# Fitting a minibinder to KorB

The starting design is a 91-residue minibinder that lays a strand and a helix against KorB, a subunit of bacterial 2-oxoglutarate oxidoreductase. Every structure and binding effect described here comes from a prediction model, so each is a presumably reasonable guess, not a measurement.

Target sequence: MNTKGIKLWEENAVPKHRIQWCPGCGDFGVLAALKQALTELEVMPHELLLVGGIGCSGQIRNYLNGNAFHGTHGGALAYGLGAKMANPDLKVICLAGDGDTFAIGVENFVHVCRRDPDMVLLVMNNGVYGLTKGQDSPTAGLGQPDERGSREEHPPMVDALLLALASEATFVAQSFSGDVKHTARMIVEAIQHPGFAFINDFSPCVTYNRFNTYDWFRERVEYVPEDHDPSDRDAAWRLVREFARRGKIPLGVVYRNPRPKRPQRRLPVWEDELSGVDLEPVLAGYR

Starting binder: MEEKYYYKIEISESSDRKFSKSDELRIKLVILLFIPLHGKFDLDEIKKRLKKFADNNSLSYSADSDDDNIFFTMKDDDSDSEMSVSIDKIR

Predicted starting complex, target first:
């Protein structure tokens, strides 16, 4: 590489030896895919905002040299929406684990799906809630026992894709971090979507999820068929159900149907306080 | 004209129990902080805005800052709850 061929986000990323994830963690694949997508789209560091959730997955916000925000557990989507309202020109990507999103943050998830803001949620789904070994997650149960070794006591598994479809999300996709090129493609399409884009990324946690390994996923992932109509919500629902019946995991865009957008009003004058900012879209879930 | 800076922002809470207004205050703070991200602000201007935010919400505060860093703590004396804002400006 004659210094002129250095990729944008290779120059603006933390060196691997400073990354604190366990070796082999699926989140490395998400980081690699995110760097590829941002480089392809020529998103500059000052144009990007990464809003991280709590836990290992949320630390990804610290491994890229762009704007980052970290708040309380379950709040990443509300903070991302607030930031997007304040600065519509930011590319806002919320990055959180499945437990942060679907257990603690599920009310915000439904709200944001309905509001359809121009931002991305990339759920880094490892099926392990928090950083503790073997704790239940709302998406745990893809062949995973808890530390007691019994799945008979698990509540029913939350299907993140069906939840997103039922919540009126306008972009619903699924990826697997062991397939970095495909994951990067999903991120590119999500960023380009003129609305809220949800990606459920399976990011194996090799330390704490001994059942949903890379090989386990490789045996079960299948690309969404080329003849699938992603604009048809009923077809999307049936596709998810059919894959589940076969014990298979769909990778690709399950649903994409952008809503007509009202013109976004830009603030003509800077304000250094909140008077005059309509907060109702963000605050509705807290009242 | 091209802004070359970016910001690492963290908000944390050091109290154990929060009433619902804590989330509203944090969302308002996020909005306030991100308005200036594309403008030409130095950390002194951001600190002034944080002080004004605290005053407008009847919060006591303390600040510790240098040329590239702010650590700003706000406290609601009635509920004994506390929010801290850490901002690092990176060139």
């Amino acid at each position: 590489m004659n210094t002129k061929g250095i990729k944008l986000w290779e120059e603006n990323a933390v060196p691997k030896h400073r990354i604190q994830w366990c070796p082999g963690c699926g989140d490395f694949g998400v980081l690699a895919a995110l760097k590829q997508a941002l480089t392809e789209l020529e998103v500059m560091p000052h144009e990007l905002l990464l809003v991280g959730g709590i836990g290992c997955s949320g630390q990804i916000r610290n491994y890229l040299n762009g704007n980052a925000f970290h708040g309380t557990h379950g709040g990443a989507l509300a903070y991302g929406l607030g930031a997007k309202m304040a600065n519509p020109d930011l590319k806002v990507i919320c990055l959180a684990g499945d437990g942060d999103t679907f257990a603690i943050g599920v009310e915000n998830f439904v709200h944001v799906c309905r509001r359809d803001p121009d931002m991305v949620l990339l759920v880094m789904n490892n099926g392990v809630y928090g950083l503790t070994k073997g704790q239940d997650s709302p998406t745990a149960g893809l062949g995973q026992p808890d530390e007691r070794g019994s799945r008979e006591e698990h509540p029913p598994m939350v299907d993140a894709l069906l939840l997103a479809l039922a919540s009126e999300a306008t972009f619903v996709a699924q990826s697997f971090s062991g397939d970095v090129k495909h994951t990067a493609r999903m991120i590119v399409e999500a960023i380009q979507h003129p609305g809220f884009a949800f990606i459920n990324d399976f990011s194996p946690c090799v330390t704490y999820n001994r059942f949903n390994t890379y090989d386990w996923f490789r045996e079960r992932v299948e690309y969404v068929p080329e003849d699938h109509d992603p604009s048809d919500r009923d077809a999307a629902w049936r596709l998810v159900r059919e894959f589940a019946r076969r014990g298979k995991i769909p990778l690709g865009v399950v649903y994409r149907n952008p809503r007509p957008k009202r013109p976004q009003r830009r603030l003509p004058v800077w304000e250094d306080e909140l008077s005059g900012v309509d907060l109702e879209p963000v605050l509705a879930g807290y009242r | 004209m091209e802004e070359k800076y970016y910001y690492k922002i963290e908000i944390s809470e050091s109290s154990d129990r929060k009433f619902s207004k804590s989330d509203e205050l944090r969302i308002k703070l996020v909005i306030l902080l991100f308005i200036p991200l594309h403008g030409k602000f130095d950390l002194d201007e951001i600190k002034k805005r944080l002080k004004k935010f605290a005053d407008n919400n009847s919060l006591s505060y303390s600040a510790d800052s240098d040329d590239d860093n702010i650590f700003f703590t706000m406290k609601d004396d009635d509920s004994d709850s506390e929010m801290s804002v850490s901002i690092d400006k990176i060139r």

The binder's first strand pairs with a target strand, with Tyr7, Ile9 and Ile11 making backbone hydrogen bonds to the target's Asn67, Ala68 and His70. Alongside it, the binder's first helix rests on a largely nonpolar surface that includes the target's Phe69, Tyr79, Ala83 and Ala86. The binder's second helix reaches the target's Asp272. Each round makes two changes to the current lead, the best design so far.

## The first helix and its surroundings

What happens with lysine in place of Tyr6, in the binder's first strand, and valine in place of Ile31, in its first helix? Predicted affinity is about the same, and the starting design remains the lead. Lys6 gives up tyrosine's hydrogen bond to the target's Asn65 but lies against Pro45, His46 and Gly66. Val31 keeps the target's Gly82 and Ala86 and trades Leu274 for Leu279. The binder shifts, and losses and gains may simply cancel.

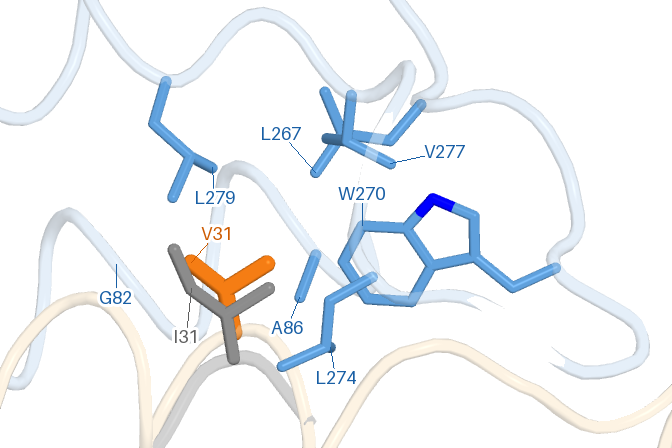
Valine (orange) in place of Ile31 (gray), with target residues in blue, including Gly82, Ala86, Leu274 and Leu279. These views use one predicted model apiece and draw its polar contacts as dashes; the text goes by what most predictions agree on, which may be fewer bonds.

How about valine in place of Ile27, in the first helix, and aspartate in place of Pro36, in the following loop? Predicted affinity is higher, and both changes enter the current lead. Ile27 touched the target's Tyr79, Val282 and Tyr286, while Val27 sits against Val282 and Leu283. Asp36 grazes the target's Trp270, where proline had no steady partner, and the binder's Leu32 gains the target's Leu274. A smaller side chain may let the helix settle, though either change could be responsible.

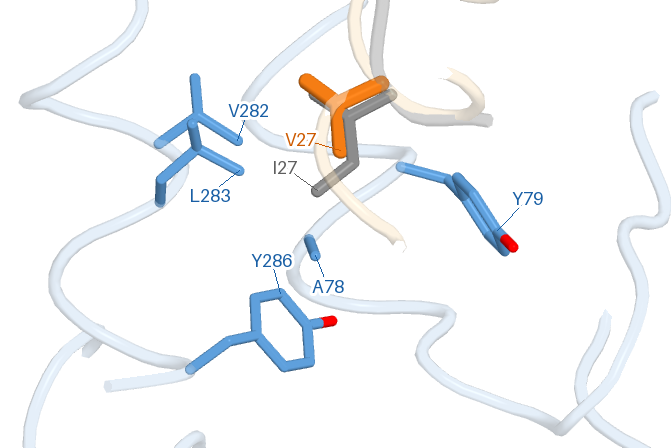
Valine in place of Ile27, near the target's Tyr79, Val282, Leu283 and Tyr286.

What follows from threonine in place of Glu13, in the first strand, and alanine in place of Glu45, in the second helix? The pair lowers predicted affinity and is dropped. Glu13 leaned on the target's Thr72, a contact the shorter threonine lacks, while position 45 has no steady contact either way. As the binder moves, its Leu37 gains the target's Leu90, but its Ile31 and Ile35 lose Ala86 and Val269, which may be the greater cost.

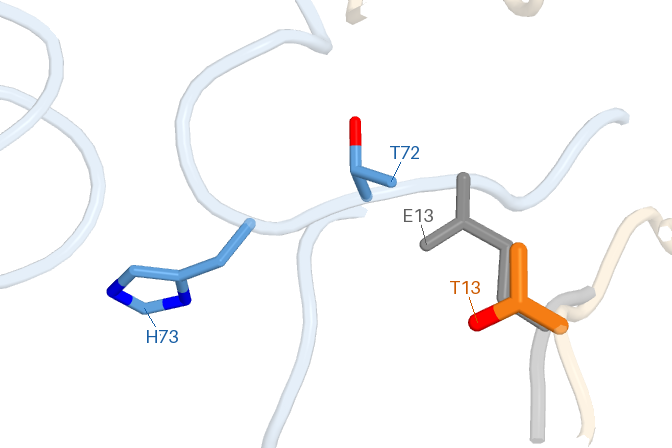
Threonine in place of Glu13, beside the target's Thr72 and His73.

Suppose the second helix takes isoleucine in place of Arg49 and threonine in place of Asn56? Predicted affinity is lower, so neither is kept. Arg49 rested on the target's Trp270, whereas Ile49 meets Leu274, and position 56 stays clear of the target. The binder shifts and its Ile31 again leaves the target's Ala86. A new nonpolar contact may not pay for disturbing an existing one.

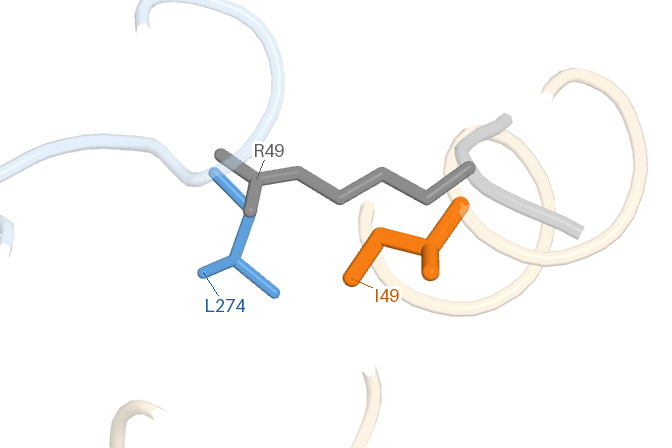
Isoleucine in place of Arg49 near the target's Leu274, with the old binder laid onto the new pose.

What does glutamate do in place of both Lys28, in the first helix, and Asp36, in the loop? The model gives a lower affinity, and the current lead stands. Lys28 lay against the target's Leu279, probably through its long hydrocarbon stem, while Glu28 only brushes Leu283. Position 36 exchanges a faint touch on the target's Trp270 for one on Leu274. In the shifted pose, the binder's Val27 and His38 gain the target's Tyr286 and Asn87, but its Glu24 and Leu32 lose Leu283 and Leu274.

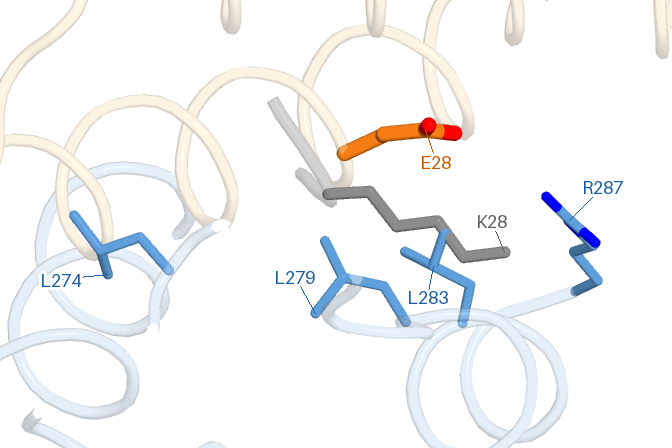
Glutamate in place of Lys28, with the target's Leu274, Leu279, Leu283 and Arg287.

And leucine in place of both Val27, in the helix, and His38, in the loop? Predicted affinity comes out lower, and the pair is set aside. Leu27 keeps the target's Val282 and Leu283 and adds Tyr79. His38 skimmed the target's Asn87 and Asp89, and Leu38 sits just as lightly by His46, Asn87 and Leu90. These contacts do not explain the decline, but they show that touching more of the target need not help.

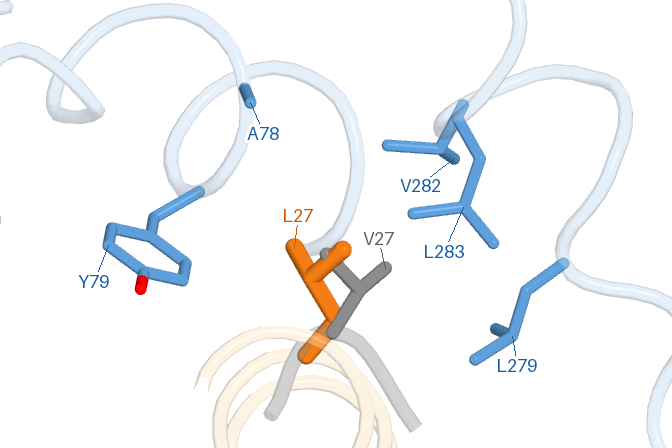
Leucine in place of Val27, among the target's Tyr79, Val282 and Leu283.

## Along the strand, helix and loop

What comes of glutamate in place of Lys8, in the strand, and aspartate in place of Glu24, in the helix? Predicted affinity is lower, and the lead is unchanged. Lys8 hydrogen-bonds to the backbone of the target's Arg61, Leu64 and Gly66. Glutamate cannot donate such bonds to carbonyl oxygens, and it only grazes Asn62 and Ala68. Asp24 keeps the target's Leu283 but loses the salt bridge to Arg287, and the binder's Glu10 loses its own to the target's Arg61. Any of these losses could contribute.

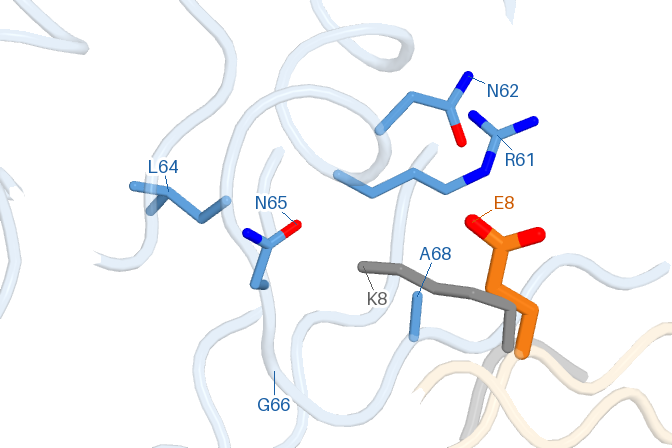
Glutamate in place of Lys8, near the target's Arg61, Asn62, Leu64 and Gly66.

How does the design fare with lysine in place of Ile35, at the end of the helix, and valine in place of Leu37, in the loop? Its predicted affinity is lower, so both are discarded. Ile35 nestled against the target's Leu267 and Val269, nonpolar company that probably suits lysine poorly, and Lys35 makes only glancing contact with Ala86 and Asn87. Val37 lacks the backbone hydrogen bond that Leu37 made to the target's Asn87. The binder's Leu32 also loses the target's Leu274.

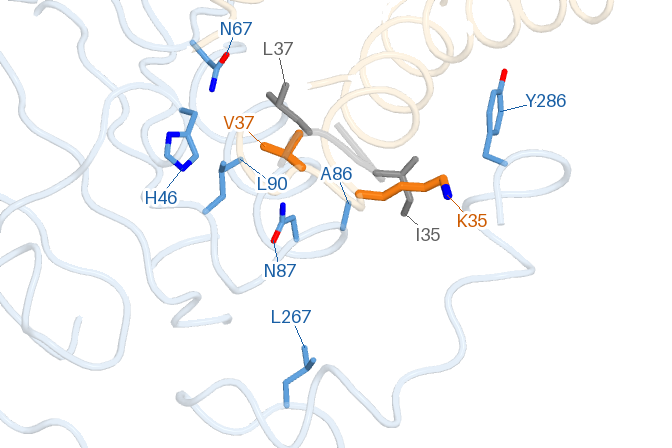
Lysine in place of Ile35 and valine in place of Leu37, with the target's Ala86, Asn87 and Leu267.

What if leucine in place of Val27 comes with lysine in place of His38? Predicted affinity falls, and Val27 and His38 stay. Leu27 again adds the target's Tyr79, while Lys38 loses histidine's light contacts. The binder's Ile11 loses its backbone pairing with the target's His70, and its Ile31 leaves Gly82. Leucine may prop the helix out of position, although it is never tested without a change at 38.

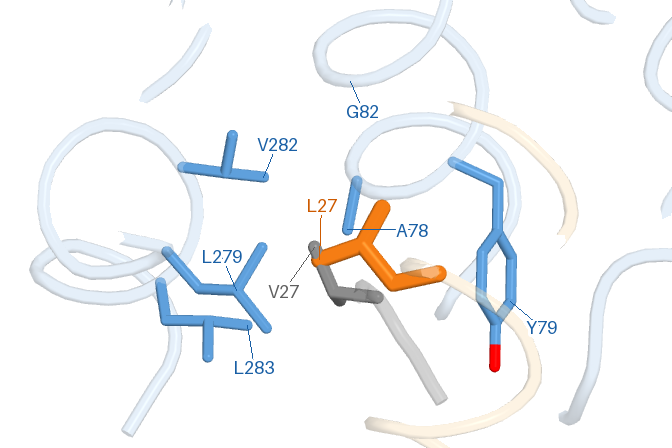
Leucine in place of Val27, with the target's Tyr79, Gly82, Val282 and Leu283.

What about glutamate in place of Lys28 together with leucine in place of Gly39, in the loop? The result is a lower predicted affinity, and neither carries forward. Glu28 moves from the target's Leu279 to Leu283, and Leu39 loses glycine's slight contact with His46. The binder shifts, its Glu24 and Val27 leaving the target's Leu283 and Val282. Both designs with Glu28 move and lose Leu279, which hints that lysine helps seat the helix.

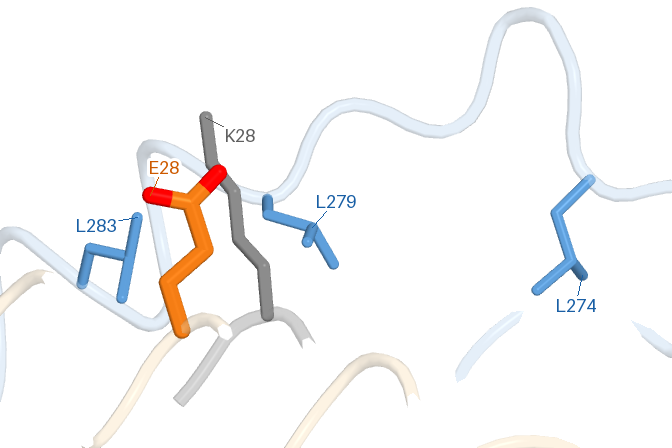
Glutamate in place of Lys28, near the target's Leu274, Leu279 and Leu283.

What is the effect of proline in place of Lys18, in the loop before the helix, and valine in place of Phe34, within it? Predicted affinity is higher, and the current lead adopts both. Position 18 has no steady target contact before or after. Phe34 reached the target's Leu49, Phe69, Ala83 and Leu90, while Val34 keeps only Ala83 and the backbone hydrogen bond to Asn87. The contacts alone do not explain the gain. Perhaps the ring crowded this spot, or proline stiffens the loop.

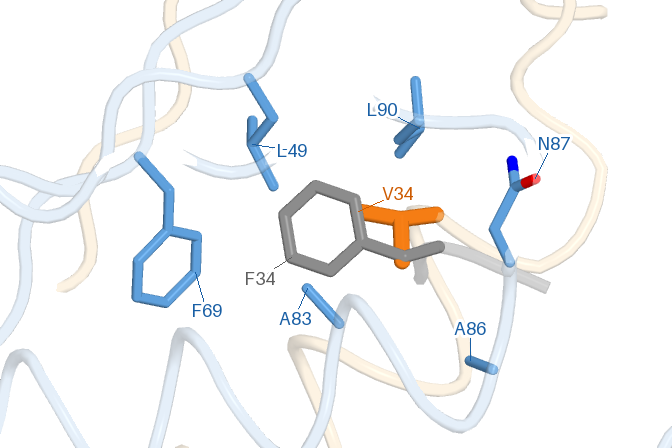
Valine in place of Phe34, with the target's Leu49, Phe69, Ala83, Asn87 and Leu90.

Where do alanine in place of Asp23, in the helix, and arginine in place of His38 take the design? Predicted affinity is essentially unchanged, so the lead stays as it is. Asp23 barely reached the target's Thr72 and Tyr79, whereas Ala23 rests on Tyr286, which also gains a hydrogen bond from the binder's Arg26. Arg38, however, brings its positive charge close to the target's Arg266, and repulsion may offset those gains.

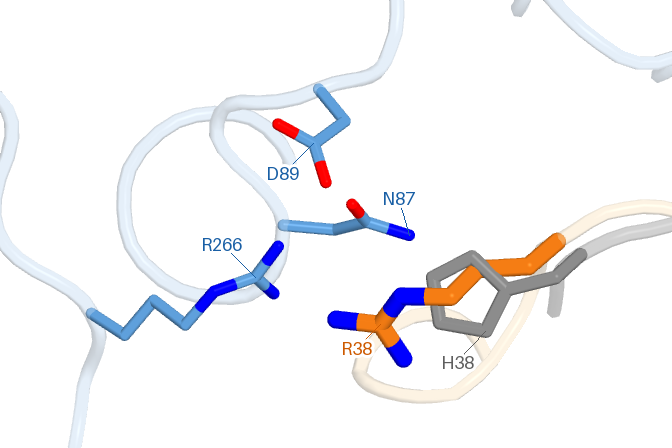
Arginine in place of His38, with the target's Asn87, Asp89 and Arg266.

## Around the first strand

What happens with arginine in place of Tyr6, in the strand, and alanine in place of Val30, in the helix? Predicted affinity is lower, and the pair is left behind. Arg6 keeps tyrosine's neighbors, bonds to the backbone of the target's Asn65, and adds His46 and a hydrogen bond to Asn12. Ala30 still touches the target's Phe69 and Tyr79, and the helix gains contacts elsewhere. Yet the binder's Lys8 loses its hydrogen bonds to the target's backbone, which may outweigh all of this.

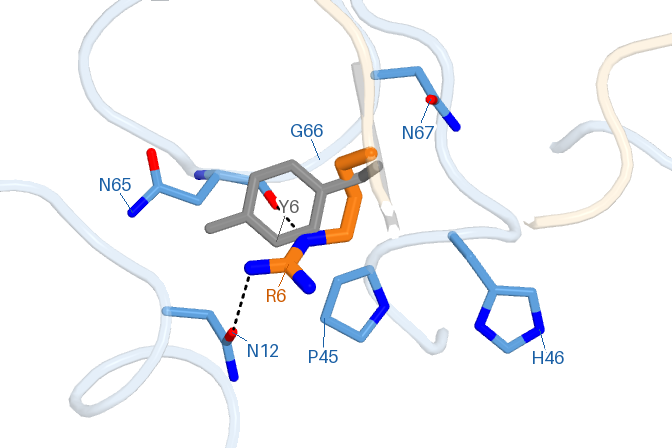
Arginine in place of Tyr6, with the target's Asn12, His46, Asn65 and Asn67.

How about glutamate in place of Tyr5, just before the strand, and glutamine in place of Lys48, in the second helix? Predicted affinity drops, and neither is retained. Position 5 only brushes the target's His46 and Asn67 either way, and position 48 makes no steady contact. The binder's Glu13 and Asn56 gain the target's Thr72 and Glu273, while its Val27 loses Tyr79, which it touches in the current lead. No clear cause emerges.

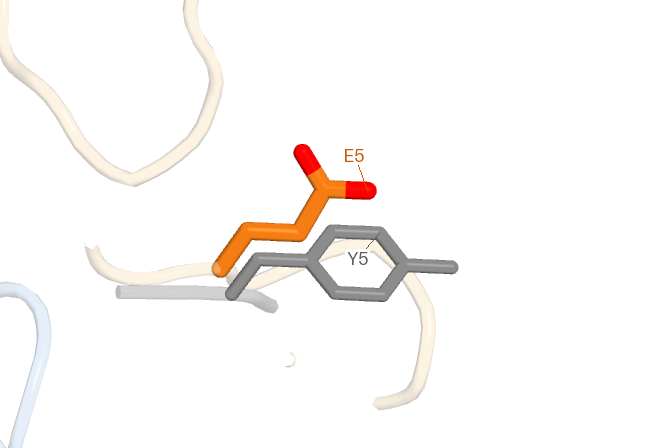
Glutamate in place of Tyr5, with no target residue close enough to be drawn.

What follows from leucine in place of Tyr6 and lysine in place of Glu24? This pair has a lower predicted affinity, and the current lead holds. Leu6 lies against the target's Pro45, His46 and Gly66 but loses Asn65 and Asn67. Lys24 reaches the target's Leu283, where this lead's Glu24 has no steady contact, and the binder's Val27 loses Tyr79. The missing hydrogen bond to Asn65 is a doubtful explanation alone, since the design with Lys6 lost it without a predicted penalty.

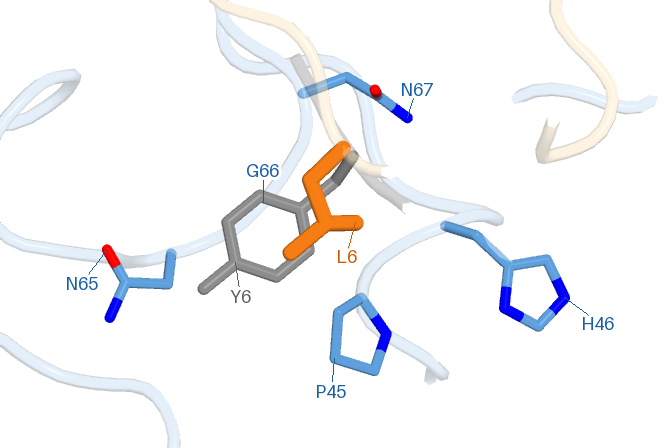
Leucine in place of Tyr6, beside the target's Pro45, His46, Asn65 and Gly66.

And arginine in place of Lys8 with glutamine in place of Glu24? Predicted affinity is far lower, and both are rejected. Gln24 gains the target's Leu283. Arg8 keeps the positive charge but trades lysine's bonds to the backbone of the target's Arg61, Leu64 and Gly66 for a hydrogen bond to Asn62. The site probably fits lysine's compact tip better than arginine's broad, flat one, though the paired change prevents certainty.

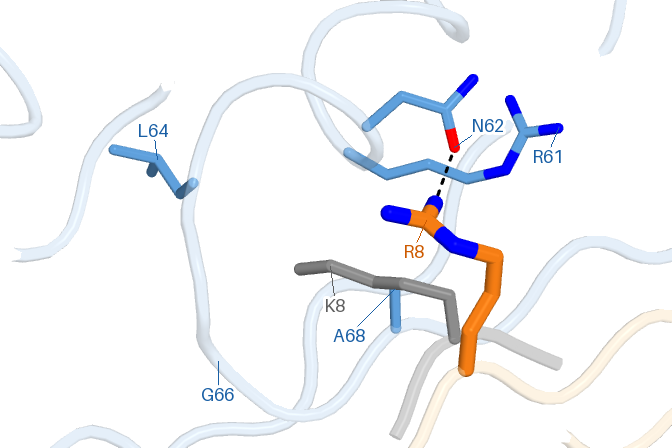
Arginine in place of Lys8, with the target's Arg61, Asn62, Leu64 and Gly66.

## What KorB asks of a binder

The best design carries Pro18, Val27, Val34 and Asp36. Its predicted affinity is far higher than the starting design's, and its interface is modelled with confidence.

Final binder: MEEKYYYKIEISESSDRPFSKSDELRVKLVILLVIDLHGKFDLDEIKKRLKKFADNNSLSYSADSDDDNIFFTMKDDDSDSEMSVSIDKIR

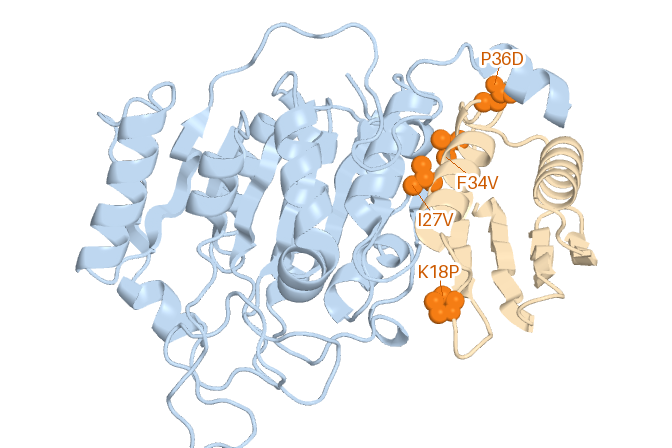
The whole final complex, with the target pale blue, the binder pale orange and the side chains that differ from the start as orange spheres.

The predictions favor a binder strand paired with the target's Asn67 to His70, with Ile9 and Ile11 covering the target's Phe69 and Glu10 engaging its Arg61 and His70. They favor lysine at binder position 8, since every design that loses its bonds to the target's backbone has lower predicted affinity. Position 6 seems more tolerant, though no design replacing its tyrosine comes out ahead.

On the binder's helix, the predictions favor compact, branched nonpolar side chains: valines at 27, 30 and 34 and isoleucines at 31 and 35, facing the target's Phe69, Tyr79, Gly82, Ala83 and Ala86. The binder's Arg26 rests on the target's Thr72 and Tyr79, and the backbones of its Val34 and Leu37 bond to the target's Asn87.

Because changes come in pairs, the cautions are inferences. The predictions argue against glutamate or arginine at binder position 8, leucine at 27, glutamate at 28 and lysine at 35, and perhaps against positive charge near the target's Arg266. Overall, they favor preserving the strand's hydrogen bonds and the helix's seating over adding bulk to reach more of the target.